Designing a minibinder against a bacterial GYD domain-containing protein

Target sequence: MSTYILFGTYSQDALKKISPRRTAGAAALIKKHGGELKAGYALLGKVDIILIADFPDNAKAMKASIELTRQLGIGFQTAPAVSVEFFDNMMS

Starting binder sequence: SRADEALSMIFLLYARGATPKRERRLRELLGRMSAEELREAIAELRAMLAGEEEYAAEDDDEEDREFRAYLRAQIRLVERAAGRR

Predicted starting complex, target first:
Amino acid sequence: MSTYILFGTYSQDALKKISPRRTAGAAALIKKHGGELKAGYALLGKVDIILIADFPDNAKAMKASIELTRQLGIGFQTAPAVSVEFFDNMMS
Amino acid sequence: SRADEALSMIFLLYARGATPKRERRLRELLGRMSAEELREAIAELRAMLAGEEEYAAEDDDEEDREFRAYLRAQIRLVERAAGRR
């Protein structure tokens, strides 16, 4: 399992339907693709939401990102991530 | 809304796992919902199921089939609650 950050921007249609139900739906779709939703945050800025999730590999993360985009109308861009602590230790 | 709350519970049961407590809480909420609220929840579950069927036409595996089966089971559960109104 590796950590991924999904950066989401709402479509105009998705803005009309913001609700806790969407986060729960995202968690279910992430689980369907072998992942686990760890956290989510609504943001002030160009990116509207981030989801932090674990997936077994890049292929599962990509499939989940594509399906979330199609089902939820939120444009997700997804990046693999490590903690700052892990990154710092790797560079020392 | 109660429909959004019920949908949240249904999705989290799948994502986090069912327990007798979580299932009981869902049944209790469904029992308090109006026929209109239950129809709203059914409509949203069917919309999600339709999206899953479109996805499956392109690439389908066991997890996709299991999730669709889960959605169908949840639709039947909510329909049963609506029929008792």

Every structure and outcome here was computed, and none has been confirmed by experiment.

Trial 1. With M to V at position 48 and E to D at position 63, the binder was predicted to be superior to the starting design. In the binder's third helix, M48 had rested against target L29, whereas V48 only grazed target R21. In the fourth helix, E63 had brushed target K32, and the shorter D63 formed a salt bridge with target K60. That charge pair may have helped, but neither mutation was tested alone. Both were carried forward as the running best.

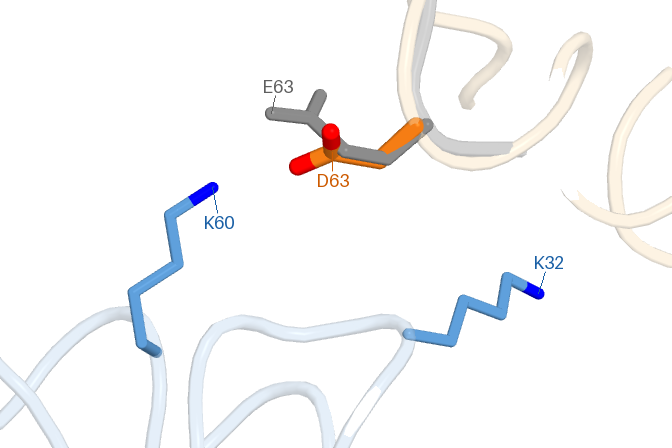
E to D at position 63 beside target K32 and K60, with the old side chain in gray, the new one in orange and target residues in blue. Dashes in these pictures mark polar contacts in a single prediction; the text counts only contacts that most of the models share.

Trial 2. Our model estimated that F to Y at position 11, together with D to Y at position 64, greatly diminished binding. F11, in the first helix, had lain across target A24, G25 and A28, and D64 had made a salt bridge with target K32. The variant could not be placed reliably on the target. A hydroxyl might sit badly on such a nonpolar patch, or a ring at 64 might crowd the lysine.

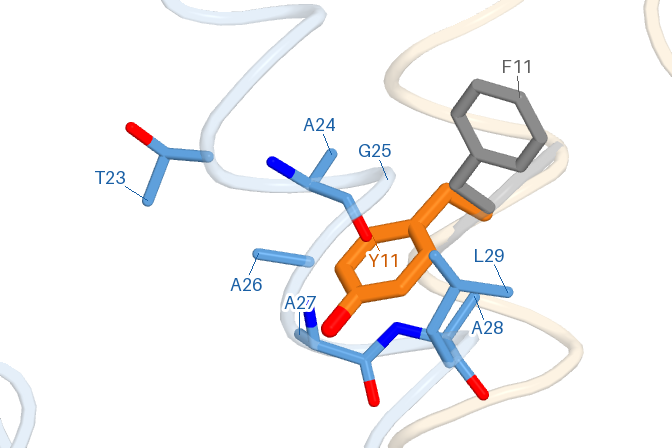
F to Y at position 11, overlaid on the earlier pose near target A24, G25 and A28.

Trial 3. For the variant with D to E at position 4 and E to Q at position 44, we expected much weaker binding than the running best's. Both original acids had formed salt bridges with target R21, from the first and third helices. Lengthening one and neutralizing the other plausibly disturbed that arrangement, though there was no trustworthy pose to inspect.

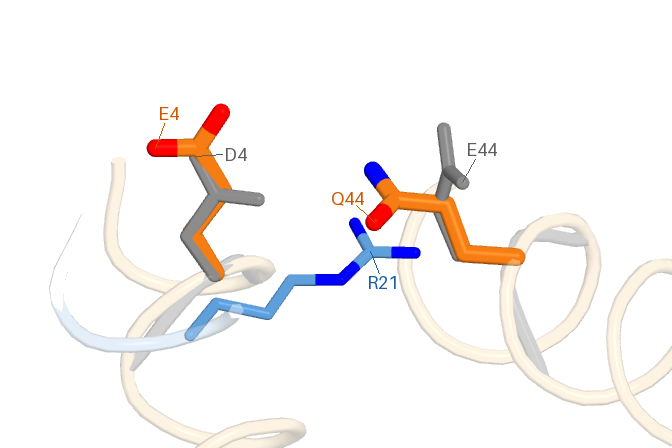
D to E at position 4 and E to Q at position 44, overlaid on the earlier pose around target R21.

Trial 4. For V to F at position 48, the predicted binding outlook was positive. Where valine had hardly reached the target, F48 packed against target L29 and Q71 and made a backbone hydrogen bond with Q71. Binder F11 also gained contact with target R21. The large, flat ring probably filled space that valine had left open. This variant became the running best.

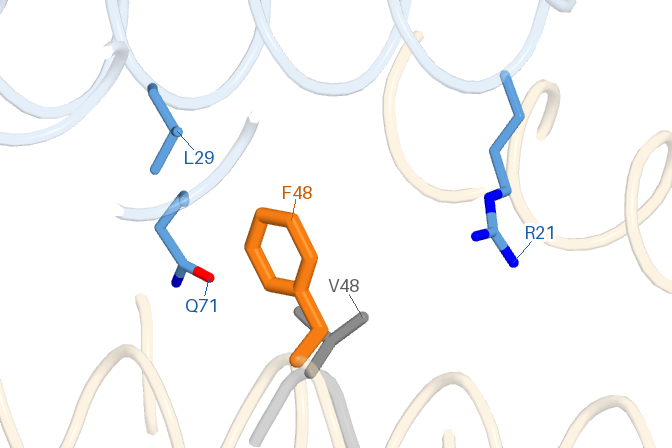
V to F at position 48, with target R21, L29 and Q71.

Trial 5. With E to Y at position 44 installed, the binder was predicted to be roughly equivalent to the running best. Tyrosine packed against target R21 in place of the salt bridge, while binder E40, a helical turn away, picked up a salt bridge to the same arginine. The neighboring acid may have covered the loss. E44 was retained.

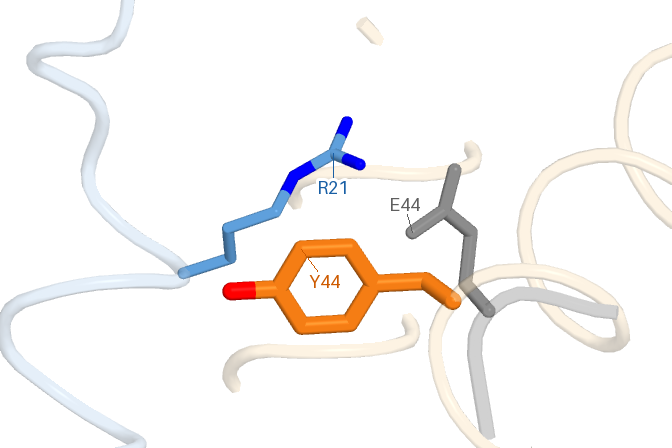
E to Y at position 44, next to target R21.

Trial 6. Our model estimated that F to S at position 48 diminished binding. The ring's contacts with target L29 and Q71 disappeared, and serine made no consistent contact of its own. A small polar side chain presumably could not cover that surface, so F48 stayed.

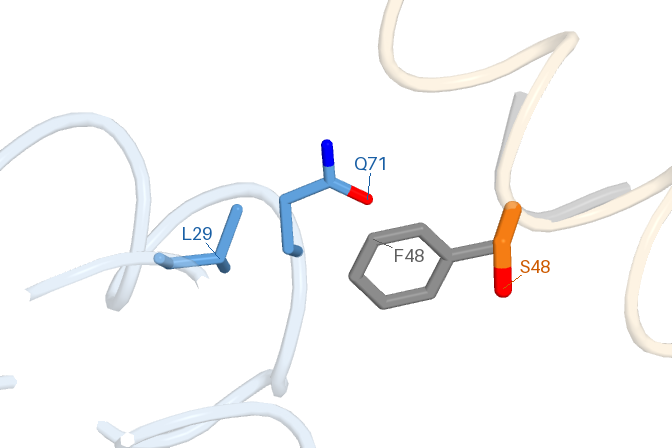
F to S at position 48, with target L29 and Q71.

Trial 7. For the D to S variant at position 64, we expected binding on par with the running best's. D64 had paired with target K32 but also sat near the like-charged target E67, and serine merely brushed K32. Losing an attraction and a repulsion together may have evened out, especially as binder E52 still paired with K32. The mutation was not kept.

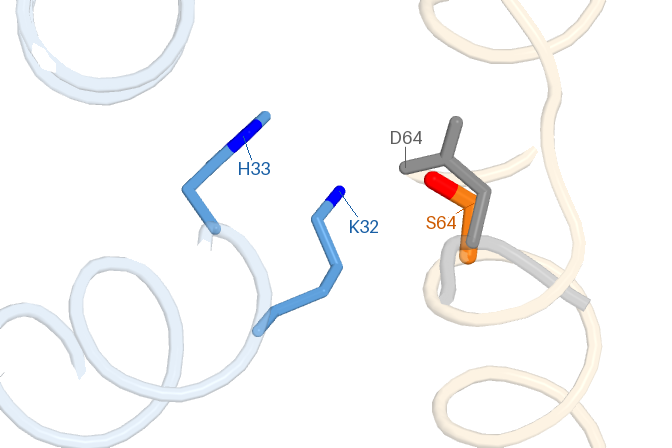
D to S at position 64, near target K32 and H33.

Trial 8. For F to W at position 11 plus E to D at position 52, the predicted binding outlook was negative. W11 still covered target A24, G25 and A28 but missed R21. In the third helix, the shorter D52 kept the salt bridge to target K32 and lost the hydrogen bond to target Q71. Binder F67 also shifted from target A28 toward L29. Either the bulkier ring or the shorter acid could have spoiled the fit, and both were dropped.

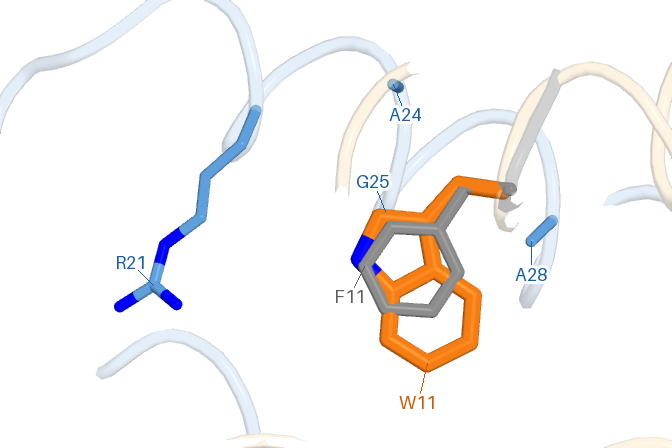
F to W at position 11, against target R21, A24, G25 and A28.

Trial 9. With L to K at position 7 and F to L at position 67, the binder was predicted to be far inferior. L7, in the first helix, had packed against target R21, and F67, in the fourth, against target A28 and K32. No dependable pose emerged. The pair put a positive charge beside an arginine and removed an aromatic ring, and either could have been costly.

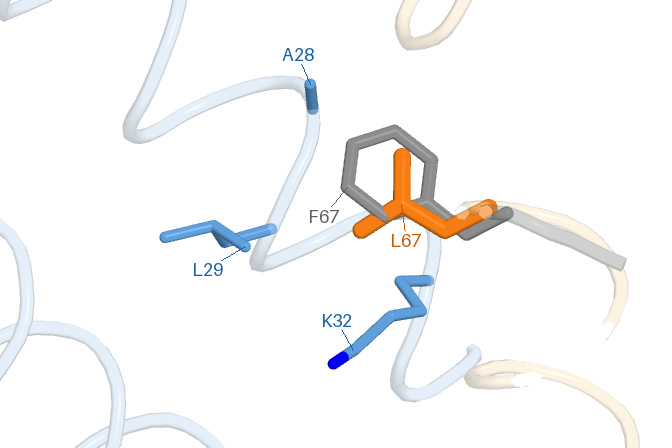
F to L at position 67, overlaid on the earlier pose near target A28, L29 and K32.

Trial 10. Our model estimated that F to R at position 48 sharply diminished binding. Arginine still packed against target Q71, but the contact with target L29 and the backbone hydrogen bond were gone. Length alone seemed insufficient here, perhaps because a flexible, charged side chain made a poor partner for the leucine.

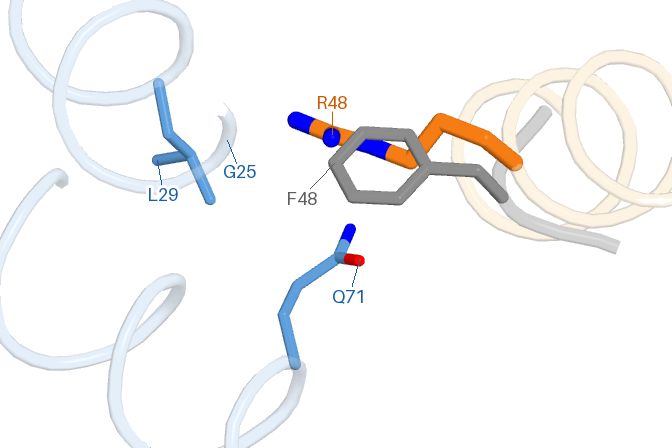
F to R at position 48, with target G25, L29 and Q71.

Trial 11. For the L to N variant at position 12, we expected binding similar to the running best's. L12, in the first helix, had packed against target A24, which asparagine only skimmed. That a polar residue could stand in suggested the contact contributed little. L12 remained.

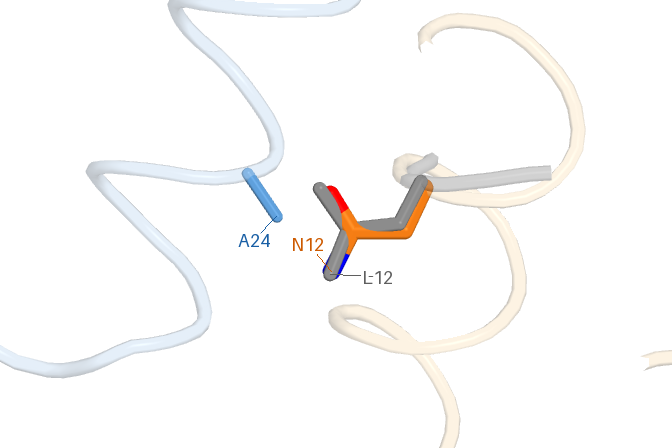
L to N at position 12, beside target A24.

Trial 12. For S to A at position 8 combined with D to S at position 64, the predicted binding outlook was neutral. S8 had hydrogen-bonded to the backbone of target R21, and alanine packed against that residue instead. S64 again gave up the salt bridge to target K32. Since that mutation had been neutral alone, the serine hydroxyl at 8 appeared dispensable too. Neither mutation was carried forward.

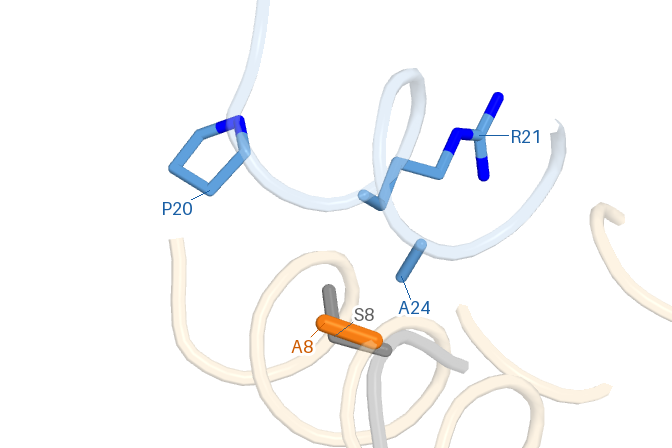
S to A at position 8, near target P20, R21 and A24.

Trial 13. With F to L at position 48 installed, the binder was predicted to be markedly inferior. Leucine lost target L29 and made only glancing contact with target Q71, while binder F67 traded target A28 for L29. Hydrophobicity alone was apparently not enough, which pointed to the ring's shape and reach. The contacts did not explain why leucine fared worse than serine.

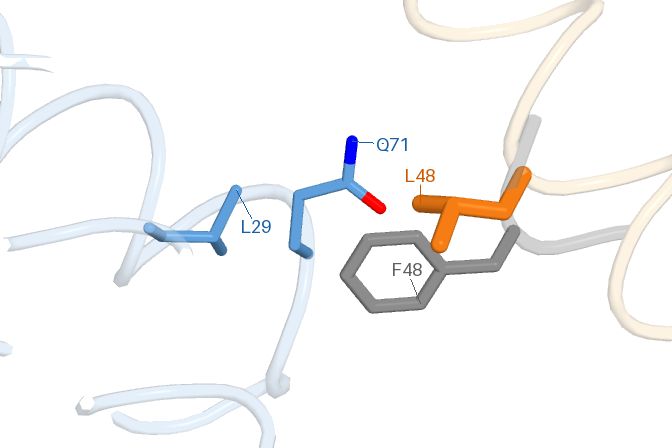
F to L at position 48, with target L29 and Q71.

Trial 14. Our model estimated that S to P at position 8 severely diminished binding. Proline packed against target P20 and R21 but lost the hydrogen bond to the R21 backbone. Alanine had lost that bond without apparent harm, so the likelier cause was proline itself, which lacks a backbone NH and tends to distort helices. This helix carried the binder's L7, F11 and Y14.

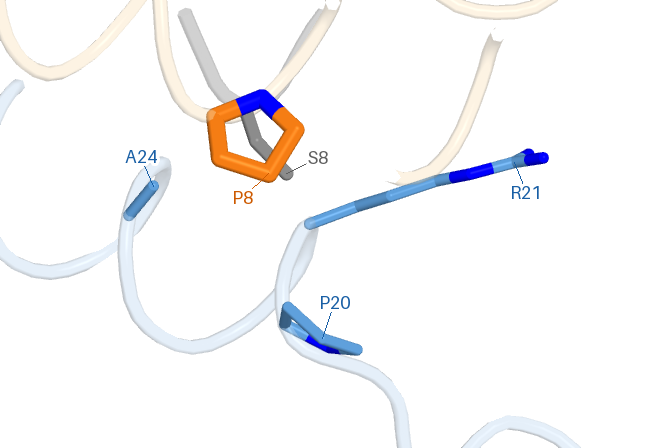
S to P at position 8, near target P20, R21 and A24.

Trial 15. For the L to D variant at position 7, we expected far weaker binding than the running best's. Leucine had packed against target R21, and with aspartate the model could not settle on a pose. An acid beside an arginine might look attractive, but binder D4 and E44 already supplied that charge. Position 7 probably needed nonpolar bulk, which would also fit the earlier result with lysine.

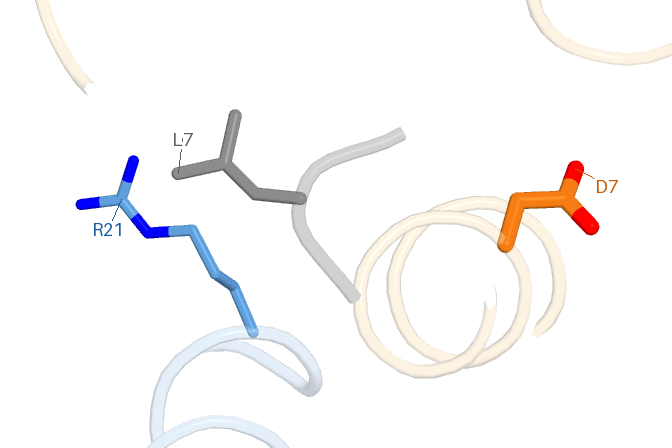
L to D at position 7, overlaid on the earlier pose beside target R21.

Trial 16. For Y to F at position 14, the predicted binding outlook was neutral. Both rings packed against target A28, K31 and K32. The hydroxyl thus seemed to add little, with the ring probably doing the work against the alanine and the lysines' hydrocarbon stems. Y14 was left in place.

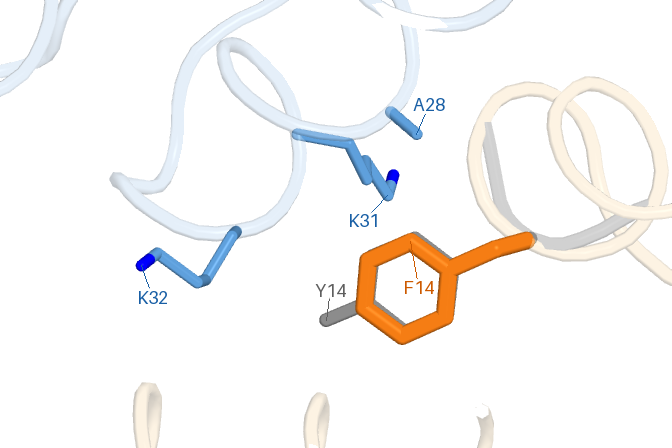
Y to F at position 14, against target A28, K31 and K32.

Trial 17. With A to Q at position 15 and F to E at position 67, the binder was predicted to be much inferior. A15, in the first helix, had touched target A27, and F67 had covered target A28 and K32. The variant gave no credible pose. Both mutations put polar groups into largely nonpolar contacts, a plausible cause, though their effects could not be separated.

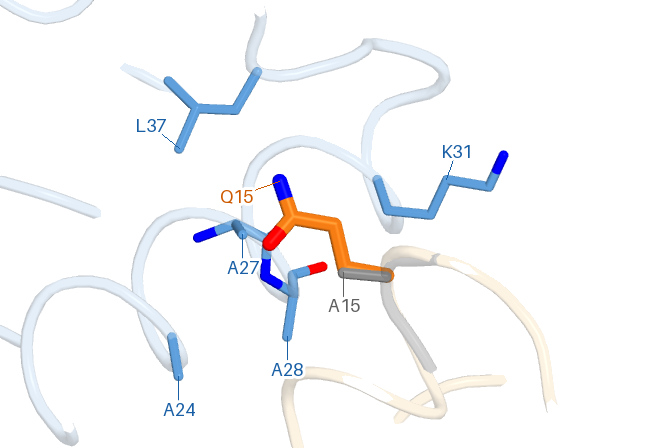
A to Q at position 15, overlaid on the earlier pose near target A27, A28 and K31.

Trial 18. Our model estimated that A to V at position 15 left binding essentially unchanged. Valine kept the contact with target A27, added A28 and made a backbone hydrogen bond with target K31. Binder D61 also gained a salt bridge to target K60. There was evidently room for a slightly larger side chain, but the extra contacts brought no clear predicted benefit, and A15 stayed.

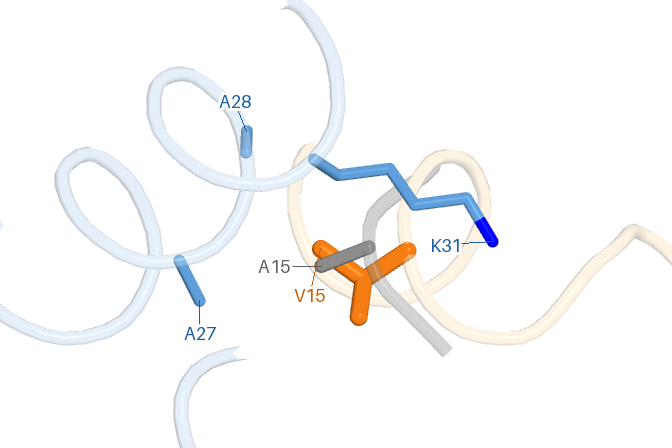
A to V at position 15, with target A27, A28 and K31.

Trial 19. For the variant with A to L at position 15 and E to Q at position 52, we expected binding far weaker than the running best's. L15 reached target K31 as well as A27. Q52 exchanged the salt bridge with target K32 for hydrogen bonds to K32 and E67, and still bonded to Q71. The lost charge or the added bulk may have been responsible, but the contacts offered no clear explanation. Neither mutation was kept.

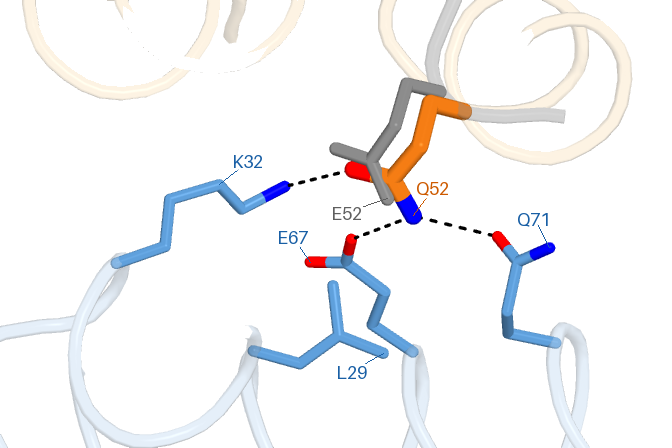
E to Q at position 52, among target L29, K32, E67 and Q71.

The best design overall came from trial 4. It differed from the start by M to F at position 48 and E to D at position 63, had a confidently modelled interface, and was predicted to bind far better.

Final binder sequence: SRADEALSMIFLLYARGATPKRERRLRELLGRMSAEELREAIAELRAFLAGEEEYAAEDDDEDDREFRAYLRAQIRLVERAAGRR

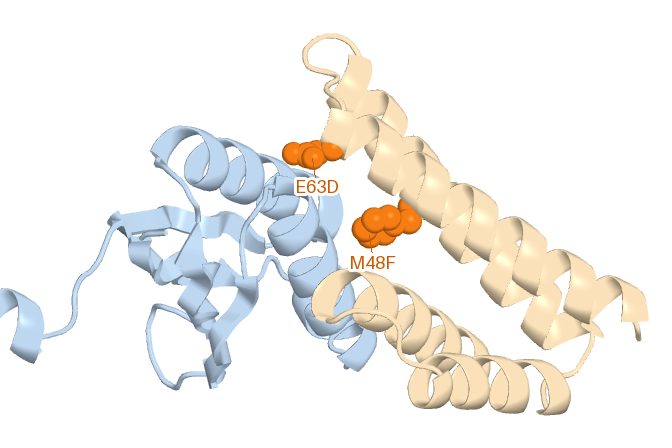
The final complex, with the target in pale blue, the binder in pale orange and the side chains that differ from the start as orange spheres.

The predictions favored a binder that laid nonpolar side chains along the target helix running from R21 to K32. The clearest preferences were phenylalanine at binder position 48, reaching target L29 and Q71, and leucine at 7, against target R21. F11 and F67 flanked target A28 and looked worth keeping, although they were only ever changed alongside other residues. Position 14 accepted tyrosine or phenylalanine, 15 alanine or valine, and 8 serine or alanine.

Around that core, the favored design met the target's positive charges with acids: D4 and E44 for target R21, E52 and D64 for K32, D59 for K63, and D63 for K60. The acids at 44 and 64 were each replaceable, as was L12, while both variants that altered E52 lost ground, each with a second mutation. The predictions argued against serine, leucine or arginine at 48, proline at 8, and a charge at 7, even one opposite to that of the neighboring target arginine.